Mutating a nanobody against an FeS cluster biogenesis protein

The surface this nanobody covers consists of one face of a helix, two loop segments and the adjoining ends of strands. It belongs to an FeS cluster biogenesis domain-containing protein from Bacilli. All structures and binding changes here come from computation on predicted interfaces, and none is measured.

Target sequence: MELTFSDAVIQKLNHYLKADTKIVLDFDDGVGPFSDAATCTLDASFNLDFVRPDQLTDEFNDTIKSNLGTVYVKKYSKDQMNPKMVMELNPKNLTYVLKGDSGILDENVQVINLQNQ

Starting nanobody: QVQLVETGGGLVQTGGSLRLSCKASGRPLSIFVMGWFRQAPGKERDFVAKISRSGSSTTYADSVKGRFTISRDNASNMVYLLMNNLKPEDTAVYYCAATYLIEGGLTGVEDYQYWGQGTQVTVSS

Backbone model:
């Protein structure tokens, strides 16, 4: 399972990318320390989180490969993913779009830098 | 997808200086960590220096520390290696390299996805 970040996305995210940065692709179902959902699964969507190594918790128990390195995921969230995925920037509104082989998986991925907590 | 072309190699006397240039084309340089490697005759390709995407952090091999300076100009898609106080053991083919990876280290050949053809540096005694 692979995630490719487009050049435009990498350029926009550059200032979050430190040598020890861990990347999390979180299907935000209200579970885990990085949830932005108000404990309601009806608002579930993908978050792309940038965290320190010490912030990474046990529910992120699986990985996928990417062109930026390892991406951490909740193992069961792979059911919401495709074998090959791309994260792109919508040029009209500058939102982050997660695409898979089956089409668009999320039109507005929330990008969250948690490293300064 | 990205092409890297090194220039500036040549013959130089011991104690001399040389500046290598690496021009990237096809993609913005700013998305890559950039490195210089070198390969002496009969040896493996060894790490020389790397520079972060923004240019704010640099790392050098111990053998070149204090003599070599890596820099980048993302606006012109250029990476440089300024080599001062050159020694005969610096004689090698020098390669510019690029990687997307953010994981630590990035001093191994296997960490870099894109490579130039190299430029020869020969330091005479």
């Amino acid at each position: 399972m692979e995630l490719t970040f487009s050049d435009a996305v990498i350029q926009k995210l550059n200032h979050y990318l430190k040598a020890d940065t861990k990347i999390v692709l979180d299907f935000d179902d209200g579970v885990g320390p990085f949830s932005d959902a108000a404990t309601c699964t009806l608002d579930a969507s993908f978050n792309l989180d940038f965290v320190r190594p010490d912030q990474l918790t046990d529910e992120f128990n699986d990985t996928i490969k990417s062109n930026l390195g390892t991406v951490y995921v909740k193992k069961y969230s792979k059911d919401q993913m495709n074998p090959k995925m791309v994260m792109e920037l919508n040029p009209k509104n500058l939102t982050y779009v997660l695409k898979g082989d089956s089409g668009i998986l999320d039109e507005n991925v929330q990008v969250i830098n948690l490293q300064n907590q | 997808q990205v092409q890297l072309v090194e220039t500036g190699g040549g013959l130089v006397q011991t104690g001399g200086s040389l500046r290598l240039s690496c021009k990237a084309s096809g993609r913005p340089l700013s998305i890559f960590v950039m490195g210089w490697f070198r390969q002496a005759p009969g040896k493996e390709r060894d790490f020389v220096a790397k520079i972060s995407r923004s240019g704010s952090s640099t790392t050098y091999a111990d053998s070149v520390k204090g003599r070599f300076t890596i820099s980048r100009d993302n606006a012109s898609n250029m990476v440089y290696l300024l080599m001062n106080n050159l020694k005969p053991e610096d004689t090698a083919v020098y390669y510019c390299a690029a990687t997307y990876l953010i994981e630590g280290g990035l001093t191994g050949v296997e960490d870099y996805q894109y490579w130039g053809q190299g430029t020869q540096v020969t330091v005479s005694s």

Residues are numbered sequentially along each chain, without an antibody scheme. In the binder's CDR1 loop, Arg27, Pro28, Ser30 and Ile31 lie along the target helix at Asp7, Ile10, Gln11 and Asn14. Arg53 of CDR2 also rests on target Asn14. In CDR3, Tyr100 spans target Ile10 and Asn67, while Ile102 and Glu103 reach the loops and strands. Each step mutates the best binder so far, called the incumbent.

The first step changes Arg27 to Lys and Ile31 to Asn, and the predicted complex is weaker. Arg27 forms a salt bridge with target Asp7, and Ile31 sits against target Asp7, Ile10 and Gln11. The variant cannot be placed reliably, so its contacts are unknown. Lysine's shorter reach or asparagine's polarity could be responsible.

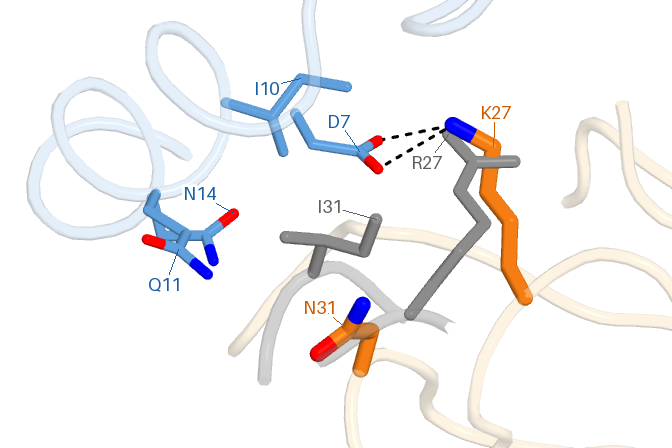
Arg27 to Lys and Ile31 to Asn near target Asp7, Ile10 and Gln11, with old side chains gray, new ones orange and target residues blue. Each close-up shows one of several predicted models, with close polar atoms joined by dashes; the text counts only contacts that most of the models share.

With Tyr100 to Ala and Ile102 to Tyr in place, the nanobody is expected to bind worse. In the incumbent, Tyr100 covers target Ile10 and Asn67, and Ile102 nestles among target Leu17, Thr21 and Ile23. The pair removes bulk from one site and adds it at another, and either might explain why no dependable binding mode emerges.

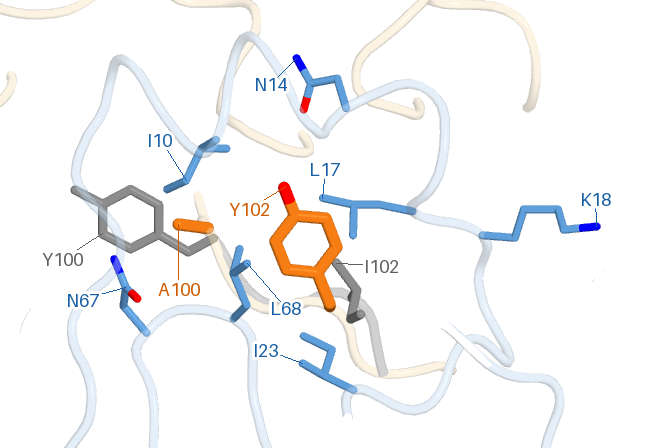
Tyr100 to Ala and Ile102 to Tyr, overlaid on the incumbent's pose near target Ile10, Leu17, Ile23 and Asn67.

Between the incumbent and a variant carrying Ser30 to His and Arg53 to Ser, the better predicted binder is the incumbent. Both original residues meet target Asn14, Ser30 through a backbone hydrogen bond and Arg53 through packing. The variant's position is uncertain, but enlarging one side chain while shortening the other may upset the fit around that asparagine.

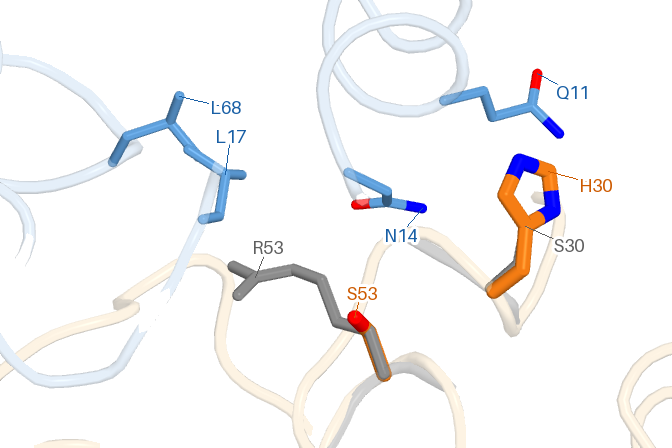
Ser30 to His and Arg53 to Ser, overlaid near target Gln11, Asn14 and Leu17.

When Arg53 to Leu is introduced alone, the modelled complex is weaker. Arginine leans on target Asn14, whereas the leucine variant has no well-defined placement. Position 53 evidently matters, though the contacts do not say whether charge or shape is at issue.

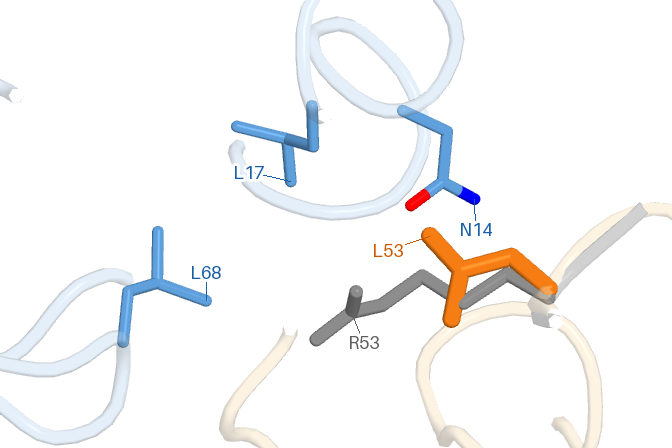
Arg53 to Leu, overlaid near target Asn14, Leu17 and Leu68.

With Leu101 to Gly and Ile102 to Val, binding is predicted to be worse. Leu101 only grazes target Asn67, Leu68 and Gly69, while Ile102 combines side-chain packing with a backbone-to-backbone hydrogen bond to target Leu68. No reliable new contacts are available. Valine may underfill the site, or glycine may make the loop too flexible.

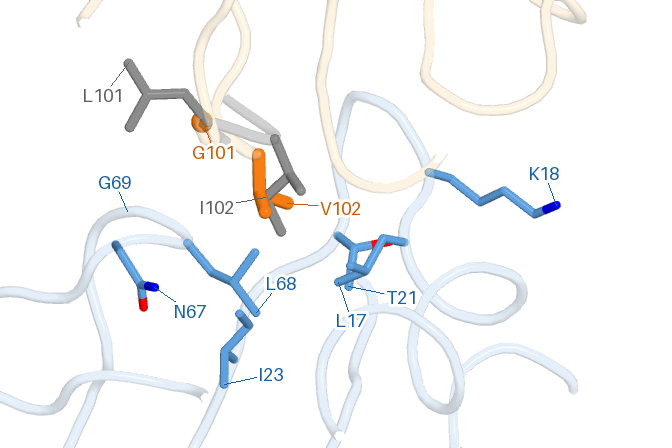
Leu101 to Gly and Ile102 to Val near target Leu17, Thr21, Ile23 and Leu68.

The next step pairs Gly105 to Asp with Gln113 to Asp, and of the two designs the prediction prefers the incumbent. Neither CDR3 position touches the target consistently, and the variant's binding mode is unresolved, so the contacts offer no explanation.

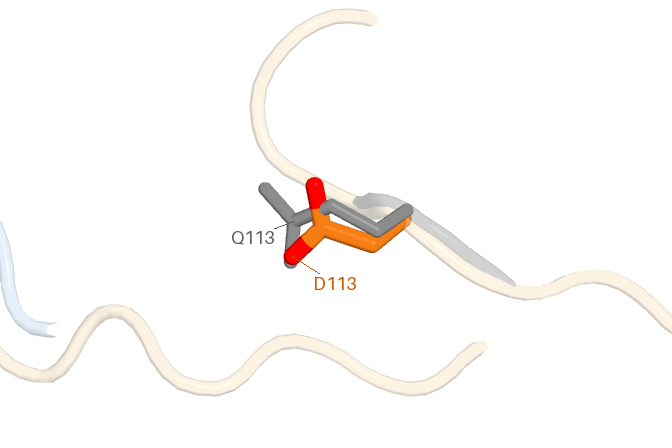
Gln113 to Asp on the incumbent's pose, with no target residue close enough to draw.

When Tyr100 to Arg is introduced, the computed complex is weaker. The tyrosine ring lies against target Ile10 and Asn67, and with arginine the nanobody finds no convincing fit. A long, positively charged side chain may be poorly suited to a spot bordered by nonpolar Ile10.

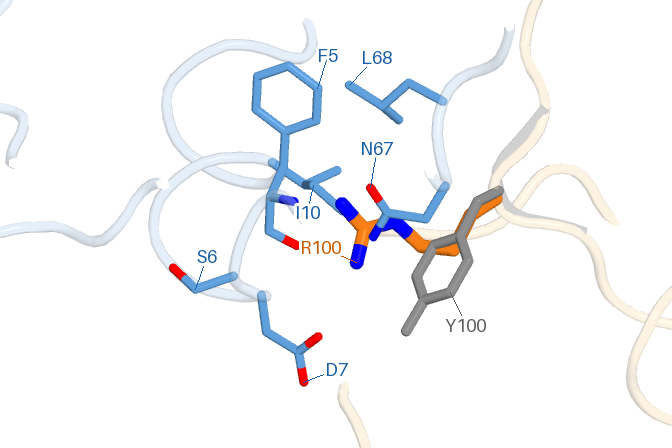
Tyr100 to Arg, overlaid near target Asp7, Ile10 and Asn67.

Combining Tyr100 to Arg with Gly104 to Met gives a nanobody expected to bind worse than the incumbent. Gly104 has no lasting contact with the target, and the variant again lacks a trustworthy pose. Methionine adds hydrophobic surface but does not appear to make up for the arginine.

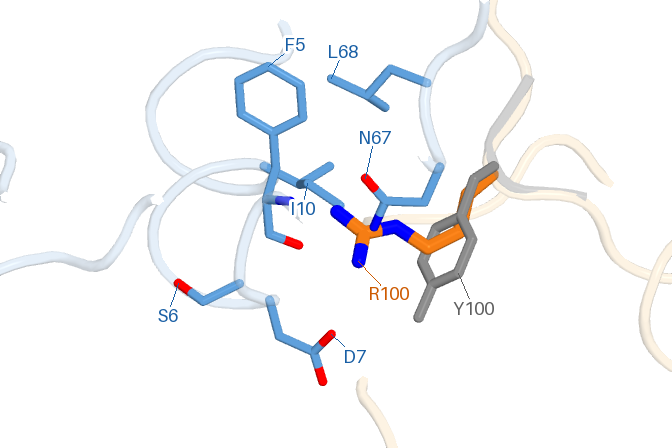
Tyr100 to Arg in the double mutant, overlaid near target Ile10, Asn67 and Leu68.

Comparing Gln113 to Asp alone with the incumbent, the better predicted binder is the incumbent. Gln113 has no steady target partner, and the variant cannot be positioned with confidence. This mutation is therefore unfavorable even without Asp105, for reasons the contacts do not reveal.

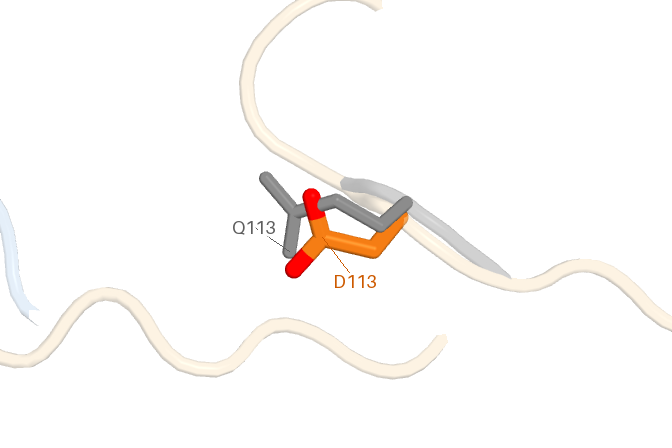
Gln113 to Asp alone on the incumbent's pose, with no target residue in drawing range.

When Val33 to Ile and Glu103 to Leu are introduced, the predicted complex is weaker. Val33 makes no regular contact, but Glu103 rests on target Gly69 and hydrogen bonds to both the backbone and side chain of target Thr70. Leucine's side chain cannot form such bonds, a likely cause, although the new pose is uncertain and Ile33 may contribute.

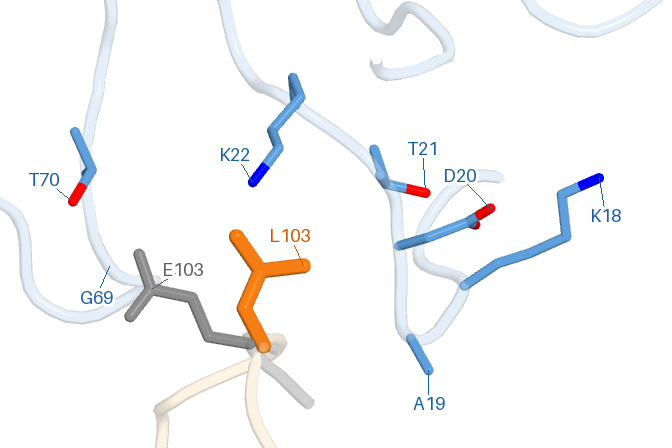
Glu103 to Leu, overlaid near target Thr21, Gly69 and Thr70.

With Arg27 to Met in place, the nanobody is expected to bind about as well as before. Methionine packs against target Asp7 in place of the salt bridge, and the interface shifts. Binder Ile31 leaves target Ile10 and Gln11 for Asn14, and binder Ser30 loses its hydrogen bond. Meanwhile binder Tyr100 gains one to target Asp7, and binder Leu101 settles on target Leu68. Gains and losses seem to cancel, and the starting design remains the incumbent.

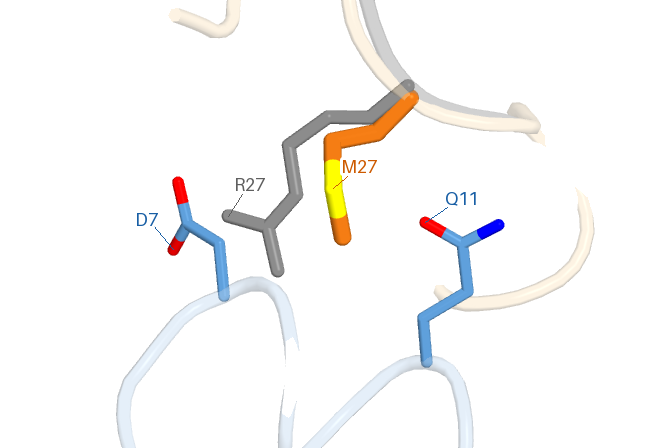
Arg27 to Met near target Asp7 and Gln11, with the old binder laid onto the new pose.

Of the incumbent and the Ile102 to Tyr variant, the incumbent is computed to bind better. Isoleucine fits among target Leu17, Thr21 and Ile23, while the tyrosine variant has no clear placement. A large ring with a polar tip probably suits this mostly nonpolar site poorly. Since this mutation is harmful alone, the second step says little about Ala100.

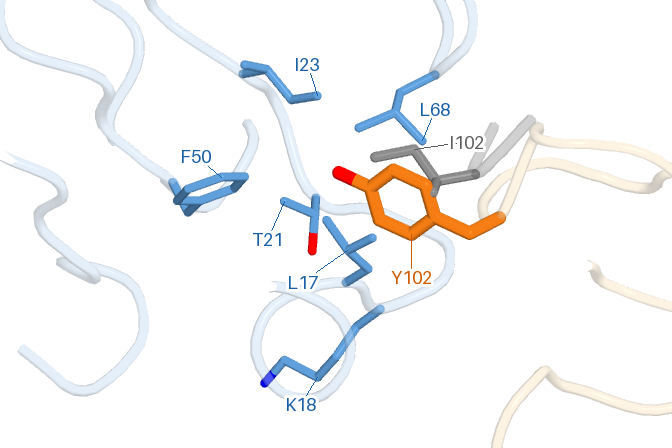
Ile102 to Tyr, overlaid near target Leu17, Thr21, Ile23 and Phe50.

When Ser54 to Asp and Tyr100 to Ser are introduced, the predicted complex is tighter. Ser100 trades the ring's packing for a hydrogen bond to the backbone of target Asn67. Position 54 has no steady contact before or after, and binder Arg53 eases away from target Asn14. The new hydrogen bond is a plausible source of the gain, but the two mutations are not tested separately. Both pass into the new incumbent.

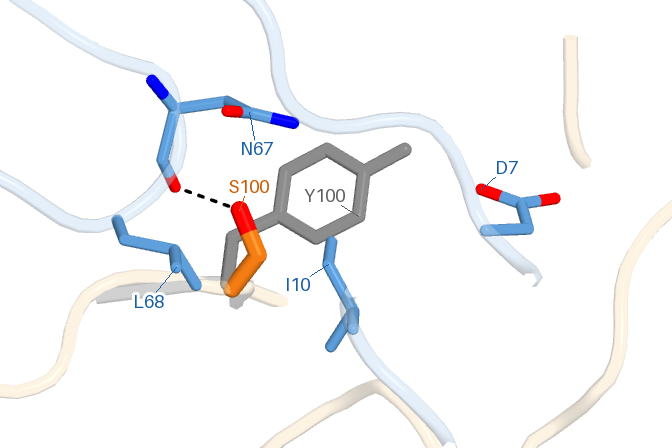
Tyr100 to Ser near target Asp7, Ile10, Asn67 and Leu68.

With Arg53 to Leu and Tyr112 to Trp added, the nanobody is predicted to bind far worse. Arg53 now only brushes target Asn14 and Leu68, Tyr112 has no stable contact, and the variant yields no credible pose. Such light contacts hardly explain so large a drop, though the earlier result with Leu53 casts suspicion on the leucine.

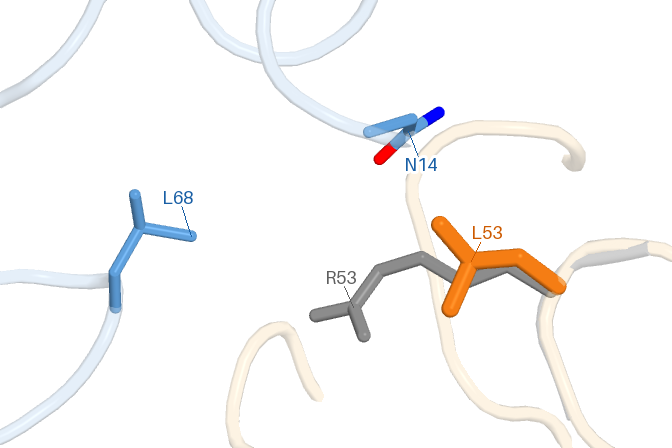
Arg53 to Leu, overlaid near target Asn14 and Leu68.

Between the incumbent and a variant with Ser100 to Gln and Tyr112 to Trp, the better predicted binder is the variant. Gln100 hydrogen bonds to target Asn67, replacing serine's bond to that residue's backbone, and binder Ile102 gains packing against target Leu68. Glutamine's longer, neutral amide may be a good partner for asparagine. Trp112 makes no steady contact but could act indirectly. Both mutations are carried forward.

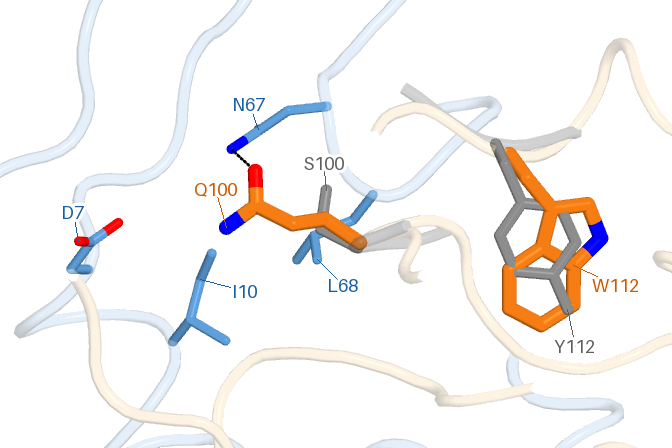
Ser100 to Gln and Tyr112 to Trp, with target Ile10, Asn67 and Leu68.

When Arg53 to Ile is introduced, the modelled complex is tighter. In this incumbent Arg53 rests on target Asn14, and isoleucine keeps that contact while adding target Leu17. Next door, binder Asp54 now packs against target His15 and Leu17 and forms a backbone-to-backbone hydrogen bond with Leu17. Hydrophobicity alone is an unlikely explanation, given how leucine fares. Isoleucine's branching near the backbone may seat CDR2 better, although leucine is tried in different backgrounds. The variant becomes the incumbent.

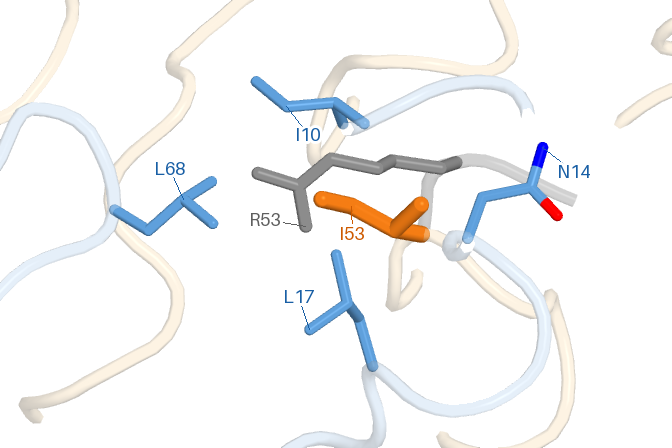
Arg53 to Ile near target Ile10, Asn14, Leu17 and Leu68.

With Ile31 to Leu and Leu101 to Ala in place, binding is expected to be far worse. Ile31 fits against the target helix at Asp7, Ile10 and Gln11, whereas Leu101 merely skims the target loop around Leu68. The variant has no reliable pose. Altered branching at 31 may spoil the helix contact, or Leu101 may help shape CDR3.

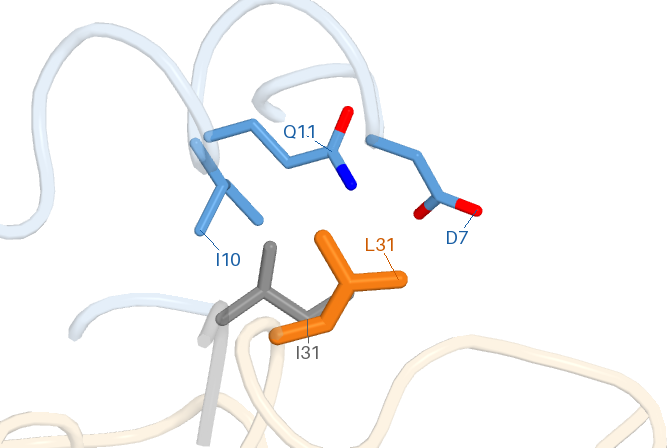
Ile31 to Leu near target Asp7, Ile10 and Gln11.

Of the incumbent and the Leu101 to Arg variant, neither is predicted to bind clearly better. Leucine lightly touches target Asn67, Leu68 and Gly69, and arginine stays just as loosely beside Asn67 and Leu68. This marginal contact probably explains why a charge is tolerated. The incumbent stays.

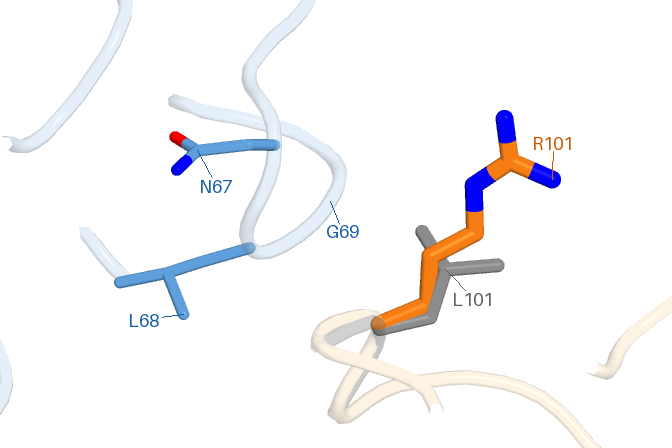
Leu101 to Arg near target Asn67, Leu68 and Gly69.

The best design overall carries Arg53 to Ile, Ser54 to Asp, Tyr100 to Gln and Tyr112 to Trp. It is predicted to bind far better than the starting nanobody, and its interface is modelled with confidence.

Final sequence: QVQLVETGGGLVQTGGSLRLSCKASGRPLSIFVMGWFRQAPGKERDFVAKISIDGSSTTYADSVKGRFTISRDNASNMVYLLMNNLKPEDTAVYYCAATQLIEGGLTGVEDWQYWGQGTQVTVSS

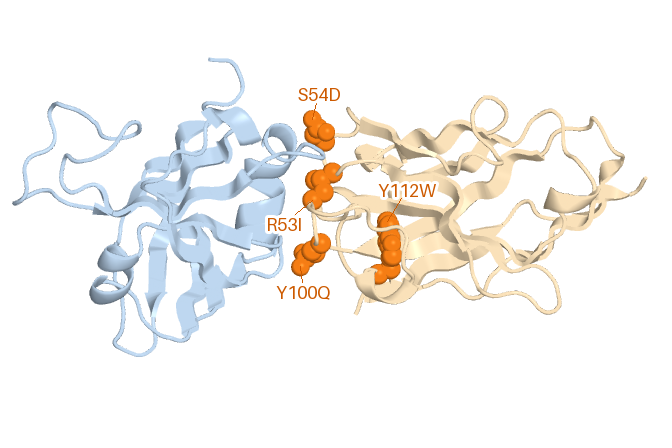
The whole final complex, with the target pale blue, the binder pale orange and side chains that differ from the start as orange spheres.

The predictions favor a binder that holds this target with all three CDR loops. Along the helix, they favor keeping binder Ile31 against target Asp7, Ile10 and Gln11, with Pro28 on target Gln11 and the Ser30 backbone bond to target Asn14. Binder Arg27 supplies a salt bridge to target Asp7, though methionine does about as well. In CDR2, they favor isoleucine at 53, packed against target Asn14 and Leu17. In the final model, binder Asp54 pairs with the backbone of target Leu17 and forms a salt bridge with target Lys18, which binder Ser52 also touches.

In CDR3, the favored designs have a neutral hydrogen-bonding side chain at 100 facing target Asn67, isoleucine at 102 against target Thr21, Ile23 and Leu68, and glutamate at 103 bonded to target Thr70. Position 101 accepts leucine or arginine, and the separate contributions of Asp54 and Trp112 remain unknown. The single mutations to avoid, by these predictions, are leucine at 53, arginine at 100, tyrosine at 102 and aspartate at 113. Replacing Ile31 or Glu103, or shrinking Leu101, also looks risky, although that evidence comes only from paired mutations.